Q: The target is a peptidoglycan binding-like domain-containing protein from Streptomyces, and the binder is a nanobody.

Target sequence: MTAGAAVLTVGLGASPASAKASDGFVRGYDKFTDDFDDEGTLSTTVNEKSNATCLWQSILWAEGINASRDSVDGVFGDRTAEATRILQDRWGLTNDGVVGKGTFAEAGDRLEYRNGSTFRGEELGVTYRGSKYAIWLYRDVQGRYQFRDGNGDMRIAGYDHWTCTT

Starting nanobody: DVQLVESGGGLVQAGGSLRLSCAASGFTFSDDDMYWGRQAPGKGREWVSGVDDDGENIAYASSVKGRFTISRDNAKNTLYLQMNNLKPEDTALYYCAKNINRKAPEFYWGQGTQVTVSS

Co-folded model of the target and the binder:
Amino acid sequence: MTAGAAVLTVGLGASPASAKASDGFVRGYDKFTDDFDDEGTLSTTVNEKSNATCLWQSILWAEGINASRDSVDGVFGDRTAEATRILQDRWGLTNDGVVGKGTFAEAGDRLEYRNGSTFRGEELGVTYRGSKYAIWLYRDVQGRYQFRDGNGDMRIAGYDHWTCTT
Amino acid sequence: DVQLVESGGGLVQAGGSLRLSCAASGFTFSDDDMYWGRQAPGKGREWVSGVDDDGENIAYASSVKGRFTISRDNAKNTLYLQMNNLKPEDTALYYCAKNINRKAPEFYWGQGTQVTVSS
């Protein structure tokens, strides 16, 4: 697993890596309607324990597929893969149970402006408008998406770390 | 028929305070998120602060966080901006606004009220 961090080099001691927008975190810049266009992959074998998986499971909940927030545990197992196939079928996508670019991009079409600014370095509030529930998302000053987990704790949707809880 | 009428601007010394008001009509105020924006001389309009329909979700531009406070009174169809510790760079035409596009921060703007902060 790649230890991913969104790193912007500032001053002495700068991080050794300049990450692409999707490296390490679900993220975006400027307009938010394309922020999910280049995200993924999540599967039973890729990023399977991650806060990005936790965000995806929250999306499944918002679409009415997962019965409760207790299934939002950040572990992409067979139940999450099955739920993903159901949503992919609903959206007319290939139903392989793998959250690749196409599946993540389709979720991105459900983002709506809530609050804040799209300028770089400013915070932006975005709503994911699910067919059953809405989720408040937060794009931080570094462009990283944050969400509240099942306990109400704010989490950054990273691919290579797993801190979310039910 | 949407109308947003700002008031409360004026000339104030640096470090001082002003409270802006926005009287809203022509729509169901309590159903809409509301915003303040501003335009400094020679610059484009920028978002300053926003508050959702019931007042629970509030956000501020980084340049005003900790100094400005947005609030709303849904019974009076009025939006407020309390501005404290004002700085010369806060000099701008201040606008009340409502969002008109779910896919972008695009707003219907009022006429504005001028705030001038002298040093």

How does this design sit on the target?

A: It lies along the target strand from Leu111 to Asn115. The binder's Tyr35, Asn99, Pro105 and Phe107 surround target Tyr113, while the backbones of Gly50 and Asn57 in CDR2 hydrogen-bond to target Asn115. In CDR3, Arg102 and Lys103 bond to the target's backbone. Numbering is sequential along each chain, with no antibody scheme. All structures and outcomes here are computed, so real binding may differ.

Q: What happens with G50Y, N101S and P105G together?

A: The variant scores far below the start, and no reliable pose emerges. It replaces the glycine bonded to target Asn115 and the proline resting on target Tyr113 and Thr118; binder Asn101 has no lasting contact to lose. Crowding or a looser CDR3 could be responsible, but the edits cannot be separated.

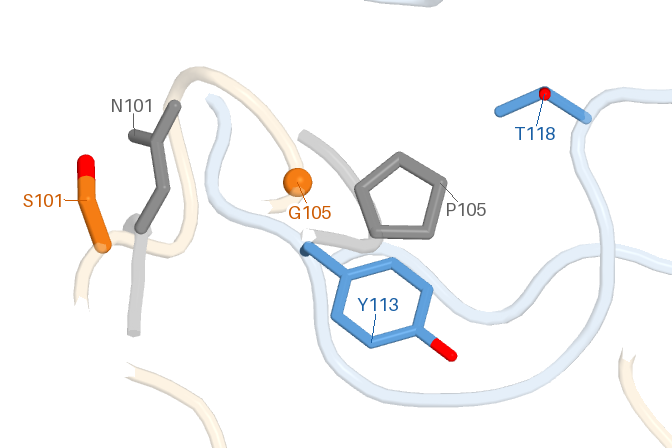
P105G and N101S are overlaid on the earlier pose near target Tyr113 and Thr118, with old side chains gray, new ones orange and target residues blue. Dashes in these pictures mark polar contacts in a single prediction; some don't hold up in repeat predictions, and the text doesn't count them.

Q: And D33E, in CDR1?

A: Computed binding goes down sharply. Binder Asp33 only grazes target Arg114, yet with glutamate the nanobody cannot be placed with confidence. The edit keeps the charge and adds just one methylene, and the contacts do not explain so large an effect.

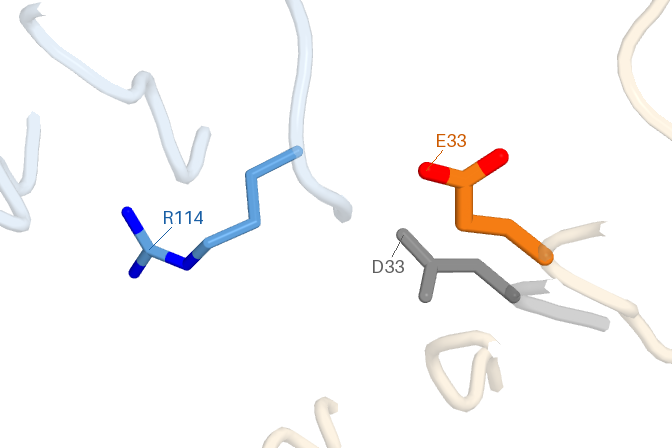
D33E is shown beside target Arg114.

Q: What does D52Y do in CDR2?

A: It is predicted to be neutral, so the start remains the working design. Aspartate hardly reaches target Trp136, whereas tyrosine lies against it and target Arg114 and Asn115. Binder Asp33 also gains a salt bridge to that arginine. More contact does not necessarily mean a better prediction.

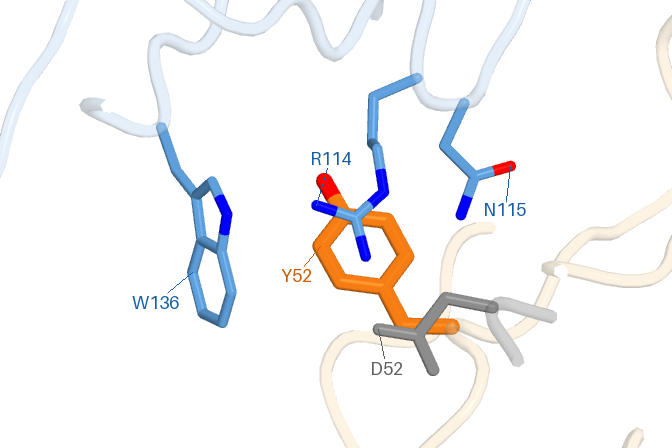
D52Y appears with target Arg114, Asn115 and Trp136.

Q: How does N99V fare in CDR3?

A: It is predicted to improve binding and enters the working design. Valine touches target Tyr113 less than asparagine does, but a nonpolar side chain may suit these aromatic surroundings better. Elsewhere, binder Asn57 and Arg102 gain hydrogen bonds, although the latter loses its salt bridge to target Glu112.

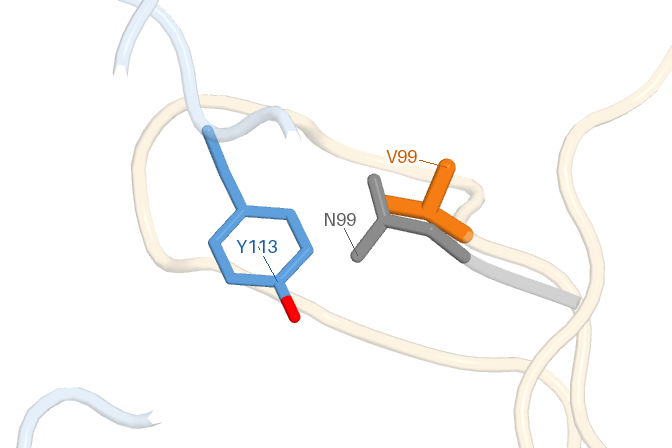
N99V is drawn next to target Tyr113.

Q: What about V99F at the same position?

A: That scores far below the working design. Valine's light contact with target Tyr113 gives way to an uncertain pose. Since asparagine and valine both fit, the likely problem is too little room for a ring. Val99 stays.

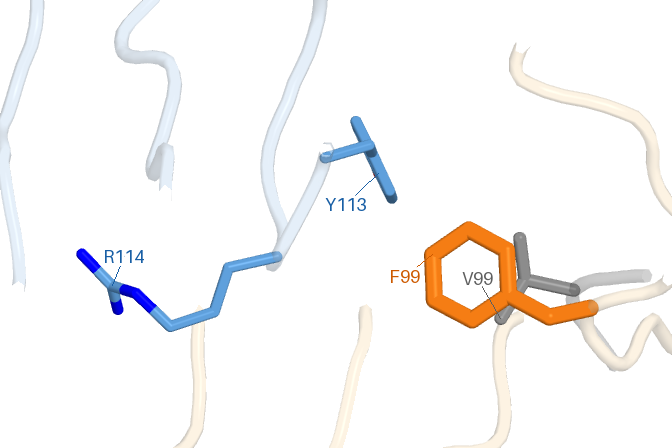
V99F is shown with target Tyr113 and Arg114.

Q: What follows from the charge reversal K103E?

A: It is predicted to be deleterious. Lysine donates hydrogen bonds to the backbone of target Asp109 and Leu111, where a helix ends. Glutamate cannot donate these and puts a negative charge near target Glu112, which plausibly adds to the cost.

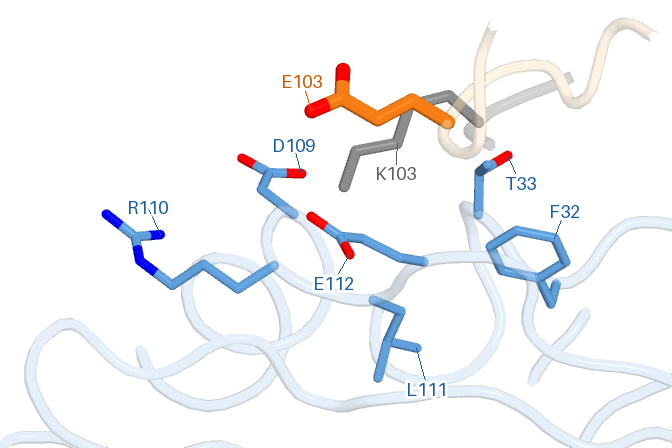
K103E appears near target Thr33, Asp109, Leu111 and Glu112.

Q: And next door, R102K?

A: Computed binding is about unchanged, and arginine stays. Lysine still leans on target Glu112 and keeps the backbone-to-backbone hydrogen bond with target Tyr113. Arginine's additional bond to that backbone disappears, apparently at little cost.

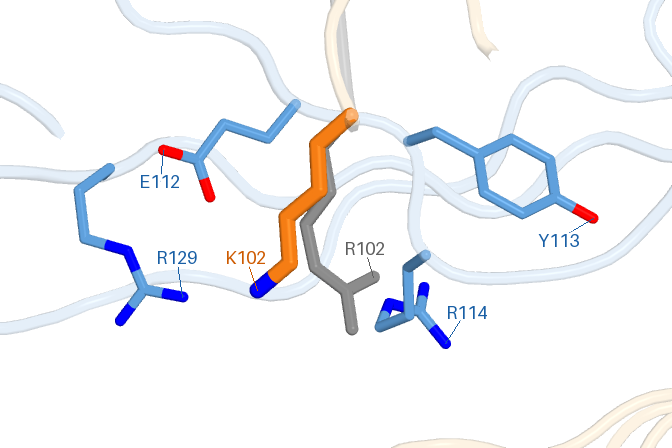
R102K is drawn with target Glu112, Tyr113, Arg114 and Arg129.

Q: How does F107R compare?

A: It is predicted to be severely damaging. Phenylalanine rests against target Tyr113, and with arginine there is no dependable pose. A flexible, charged side chain is probably a poor substitute for the ring in this cluster.

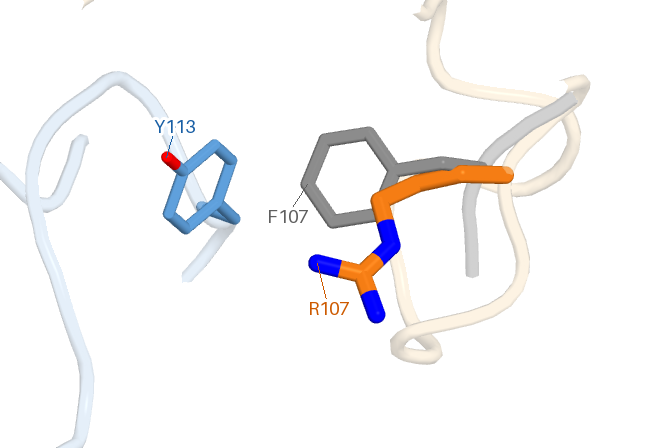
F107R is overlaid on the earlier pose beside target Tyr113.

Q: What if N57Y, I58T and R102L are combined?

A: The set is predicted to be tolerated, without a gain, and is not kept. The pose shifts, but binder Tyr57 still meets target Trp136, while Thr58 gives up only a faint contact with target Asn115. Leucine preserves the contact with target Glu112 and the backbone pairing with target Tyr113, suggesting that binder position 102 needs no positive charge.

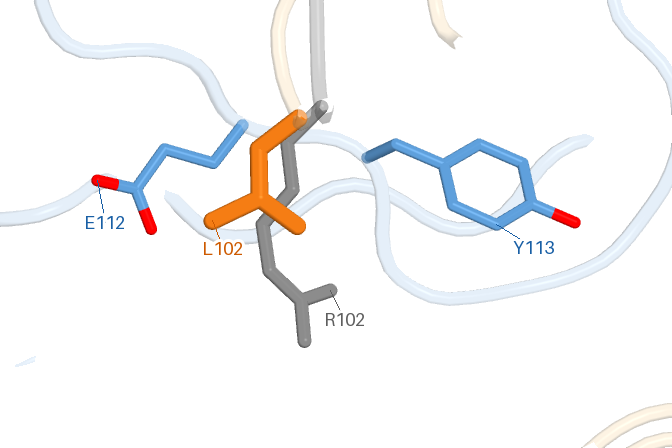
R102L is shown with target Glu112 and Tyr113, with the old binder overlaid on the new pose.

Q: What is the effect of Y35K in CDR1?

A: Computed binding goes down steeply. Tyrosine lies against target Tyr113 and Asn115 and hydrogen-bonds to the backbone of target Arg114. Lysine merely brushes the first of these, and binder Gly50 and Ser62 lose their hydrogen bonds too. The position seems to favor a flat ring over a charged chain.

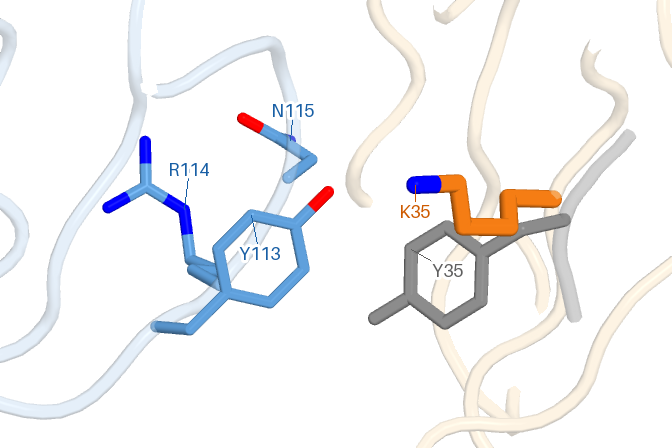
Y35K appears with target Tyr113, Arg114 and Asn115.

Q: How about D53S, E56D and I58K, all in CDR2?

A: This variant scores about level with the working design and is set aside. Of the original residues, only binder Ile58 reaches the target, faintly at Asn115, and none of the replacements makes a consistent contact. That probably explains the tolerance, although binder Gly50 and Asn57 lose hydrogen bonds.

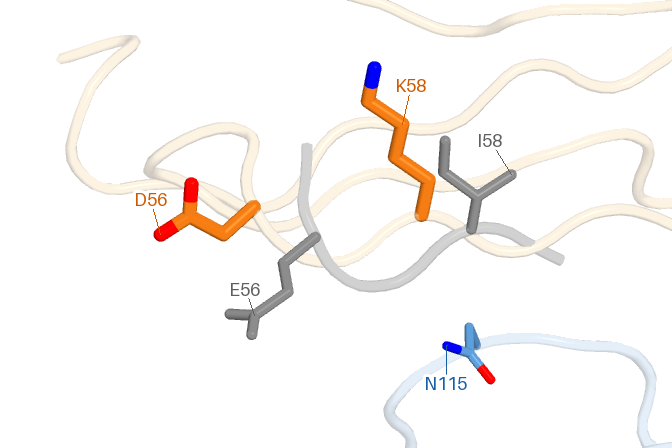
I58K and E56D are drawn near target Asn115.

Q: What do D33W, G50T and F107Y do together?

A: They are predicted to impair binding. Tryptophan settles against target Arg114, and the new tyrosine adds a hydrogen bond to target Tyr113. Threonine touches target Asn115, but the bonds to it from binder positions 50 and 57 are lost. Those losses may outweigh the gains, though no single edit can be blamed.

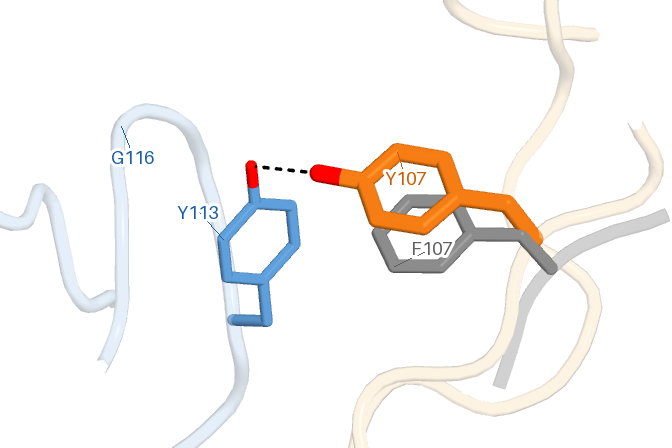
F107Y is shown with target Tyr113 and Gly116.

Q: And D52V?

A: It is predicted to be beneficial and joins N99V in the working design. Aspartate has no stable contact here, while valine nestles against target Arg114 and Trp136. Binder Asp33 and Asp53 both gain salt bridges to that arginine. Tyrosine reaches the same target residues in the starting design without benefit, so a compact nonpolar group may be the better fit.

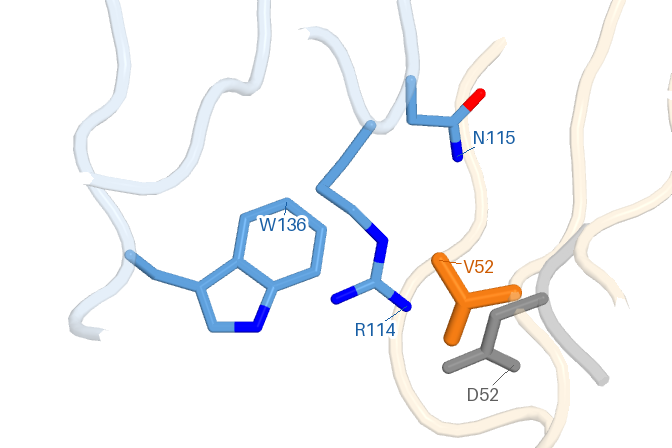
D52V appears beside target Arg114, Asn115 and Trp136.

Q: What comes of Y35H, A59M and K103R?

A: Computed binding goes up, and all three are carried forward. Histidine keeps a ring against target Tyr113 and Asn115, though it lacks tyrosine's bond to the target backbone. Alanine only skims target Asn115 and Gly116, whereas methionine covers both and reaches target Glu123 and Leu124. Arginine retains lysine's hydrogen bonds, adds one to the backbone of target Gly108, and lies against target Thr33 and Asp109. Its guanidinium group plausibly suits the carbonyls at the helix end, but the credit belongs to the set.

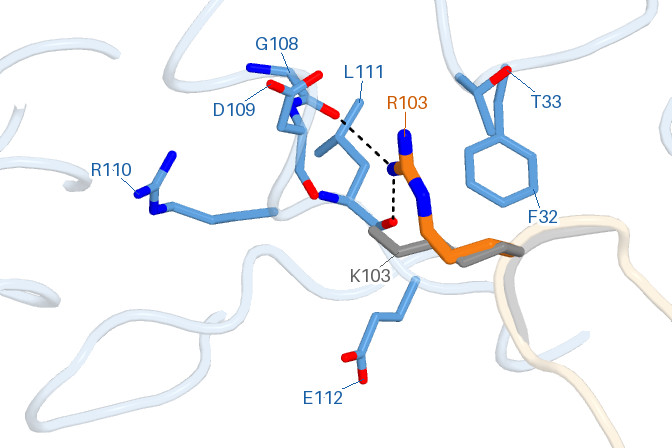
K103R is drawn with target Thr33, Gly108, Asp109 and Leu111.

Q: What does G50S do alone?

A: It scores below the working design. Serine touches target Asn115 but lacks glycine's backbone hydrogen bond to it, and binder Asn57 loses its own backbone bond there. Even a small side chain seems to disturb this close approach, consistent with the variants carrying tyrosine or threonine here.

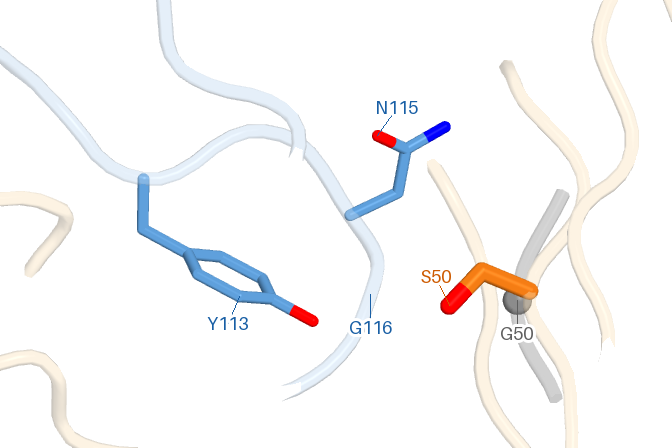
G50S is shown near target Tyr113, Asn115 and Gly116.

Q: How do G50N, V52I and F107Y fare as a group?

A: They are predicted to be strongly deleterious. Asparagine hydrogen-bonds to target Asn115, but the backbone bonds from binder positions 50 and 57 vanish. Isoleucine keeps the contact with target Arg114 and loses target Trp136, and binder Asp53 loses its salt bridge. Tyrosine gains bonds to target Tyr113 and Ala6 and a contact with target Leu8. Disruption of CDR2 is a reasonable inference, with each edit's share unknown.

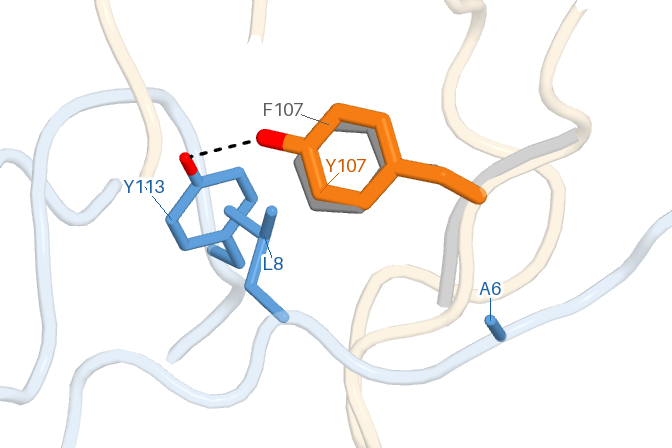
F107Y appears with target Ala6, Leu8 and Tyr113, with the old binder overlaid on the new pose.

Q: What about D53Y?

A: Computed binding holds roughly steady, and aspartate is retained. Its salt bridge to target Arg114 becomes a glancing contact with tyrosine. The bridge appears dispensable, perhaps because binder Asp33 also pairs with that arginine.

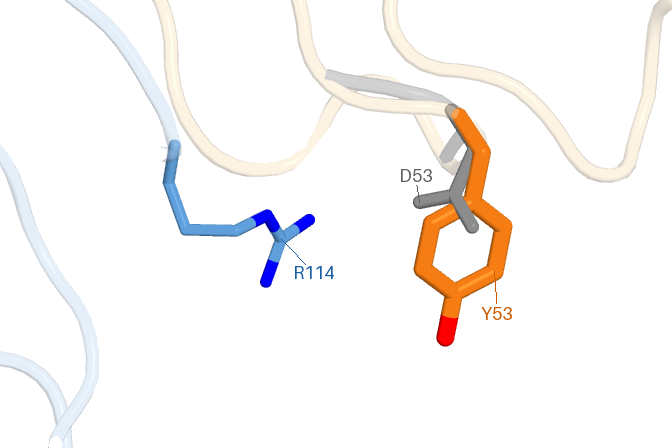
D53Y is drawn beside target Arg114.

Q: How does R102K behave in the current working design?

A: It is again predicted to be neutral and is not adopted. Lysine keeps the contact with target Glu112 and the backbone pairing with target Tyr113, but drops arginine's extra bond. Its charge sits near target Arg129 instead of target Arg114. As with leucine, the main chain seems to matter most.

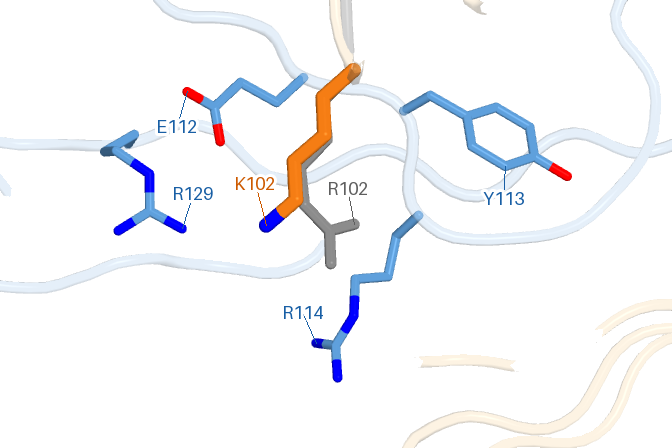
R102K is shown among target Glu112, Tyr113, Arg114 and Arg129.

Q: Which design ranks highest overall?

A: The one carrying Y35H, D52V, A59M, N99V and K103R. It scores far above the start, and its interface is predicted with confidence.

Its sequence: DVQLVESGGGLVQAGGSLRLSCAASGFTFSDDDMHWGRQAPGKGREWVSGVVDDGENIMYASSVKGRFTISRDNAKNTLYLQMNNLKPEDTALYYCAKVINRRAPEFYWGQGTQVTVSS

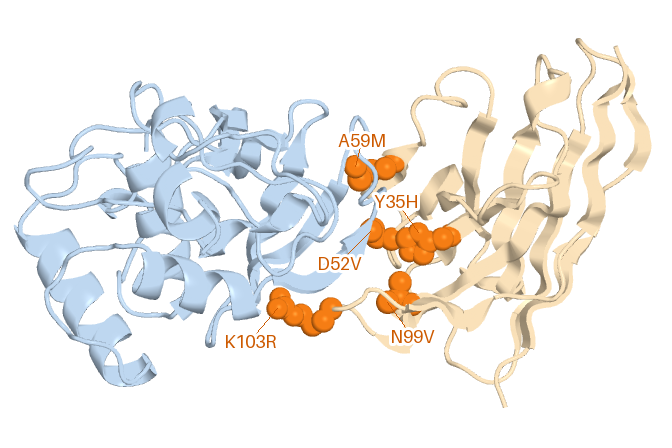
The whole final complex has the target in pale blue and the binder in pale orange, with side chains that differ from the start as orange spheres.

Q: So what does this target want from a binder?

A: The predictions favor a snug enclosure for target Tyr113: aromatic rings at binder positions 35 and 107, a small nonpolar residue such as valine at 99, and probably Pro105, which is never edited alone. Near target Asn115, they favor glycine at binder position 50, whose backbone bonds to that residue.

Beside target Arg114 and Trp136, the preferred binder residue is Val52, with Asp33 supplying a complementary charge. The target's helix end calls for a positive hydrogen-bond donor at binder position 103. Arginine there, His35 and the long side chain of Met59 are supported only as a group. Binder position 102 accepts arginine, lysine or leucine with its backbone pairing intact, and positions 53, 56 and 58 look permissive.

The predictions argue against any side chain at binder position 50, a bulky ring at 99, lysine at 35, arginine at 107, and glutamate at either 33 or 103.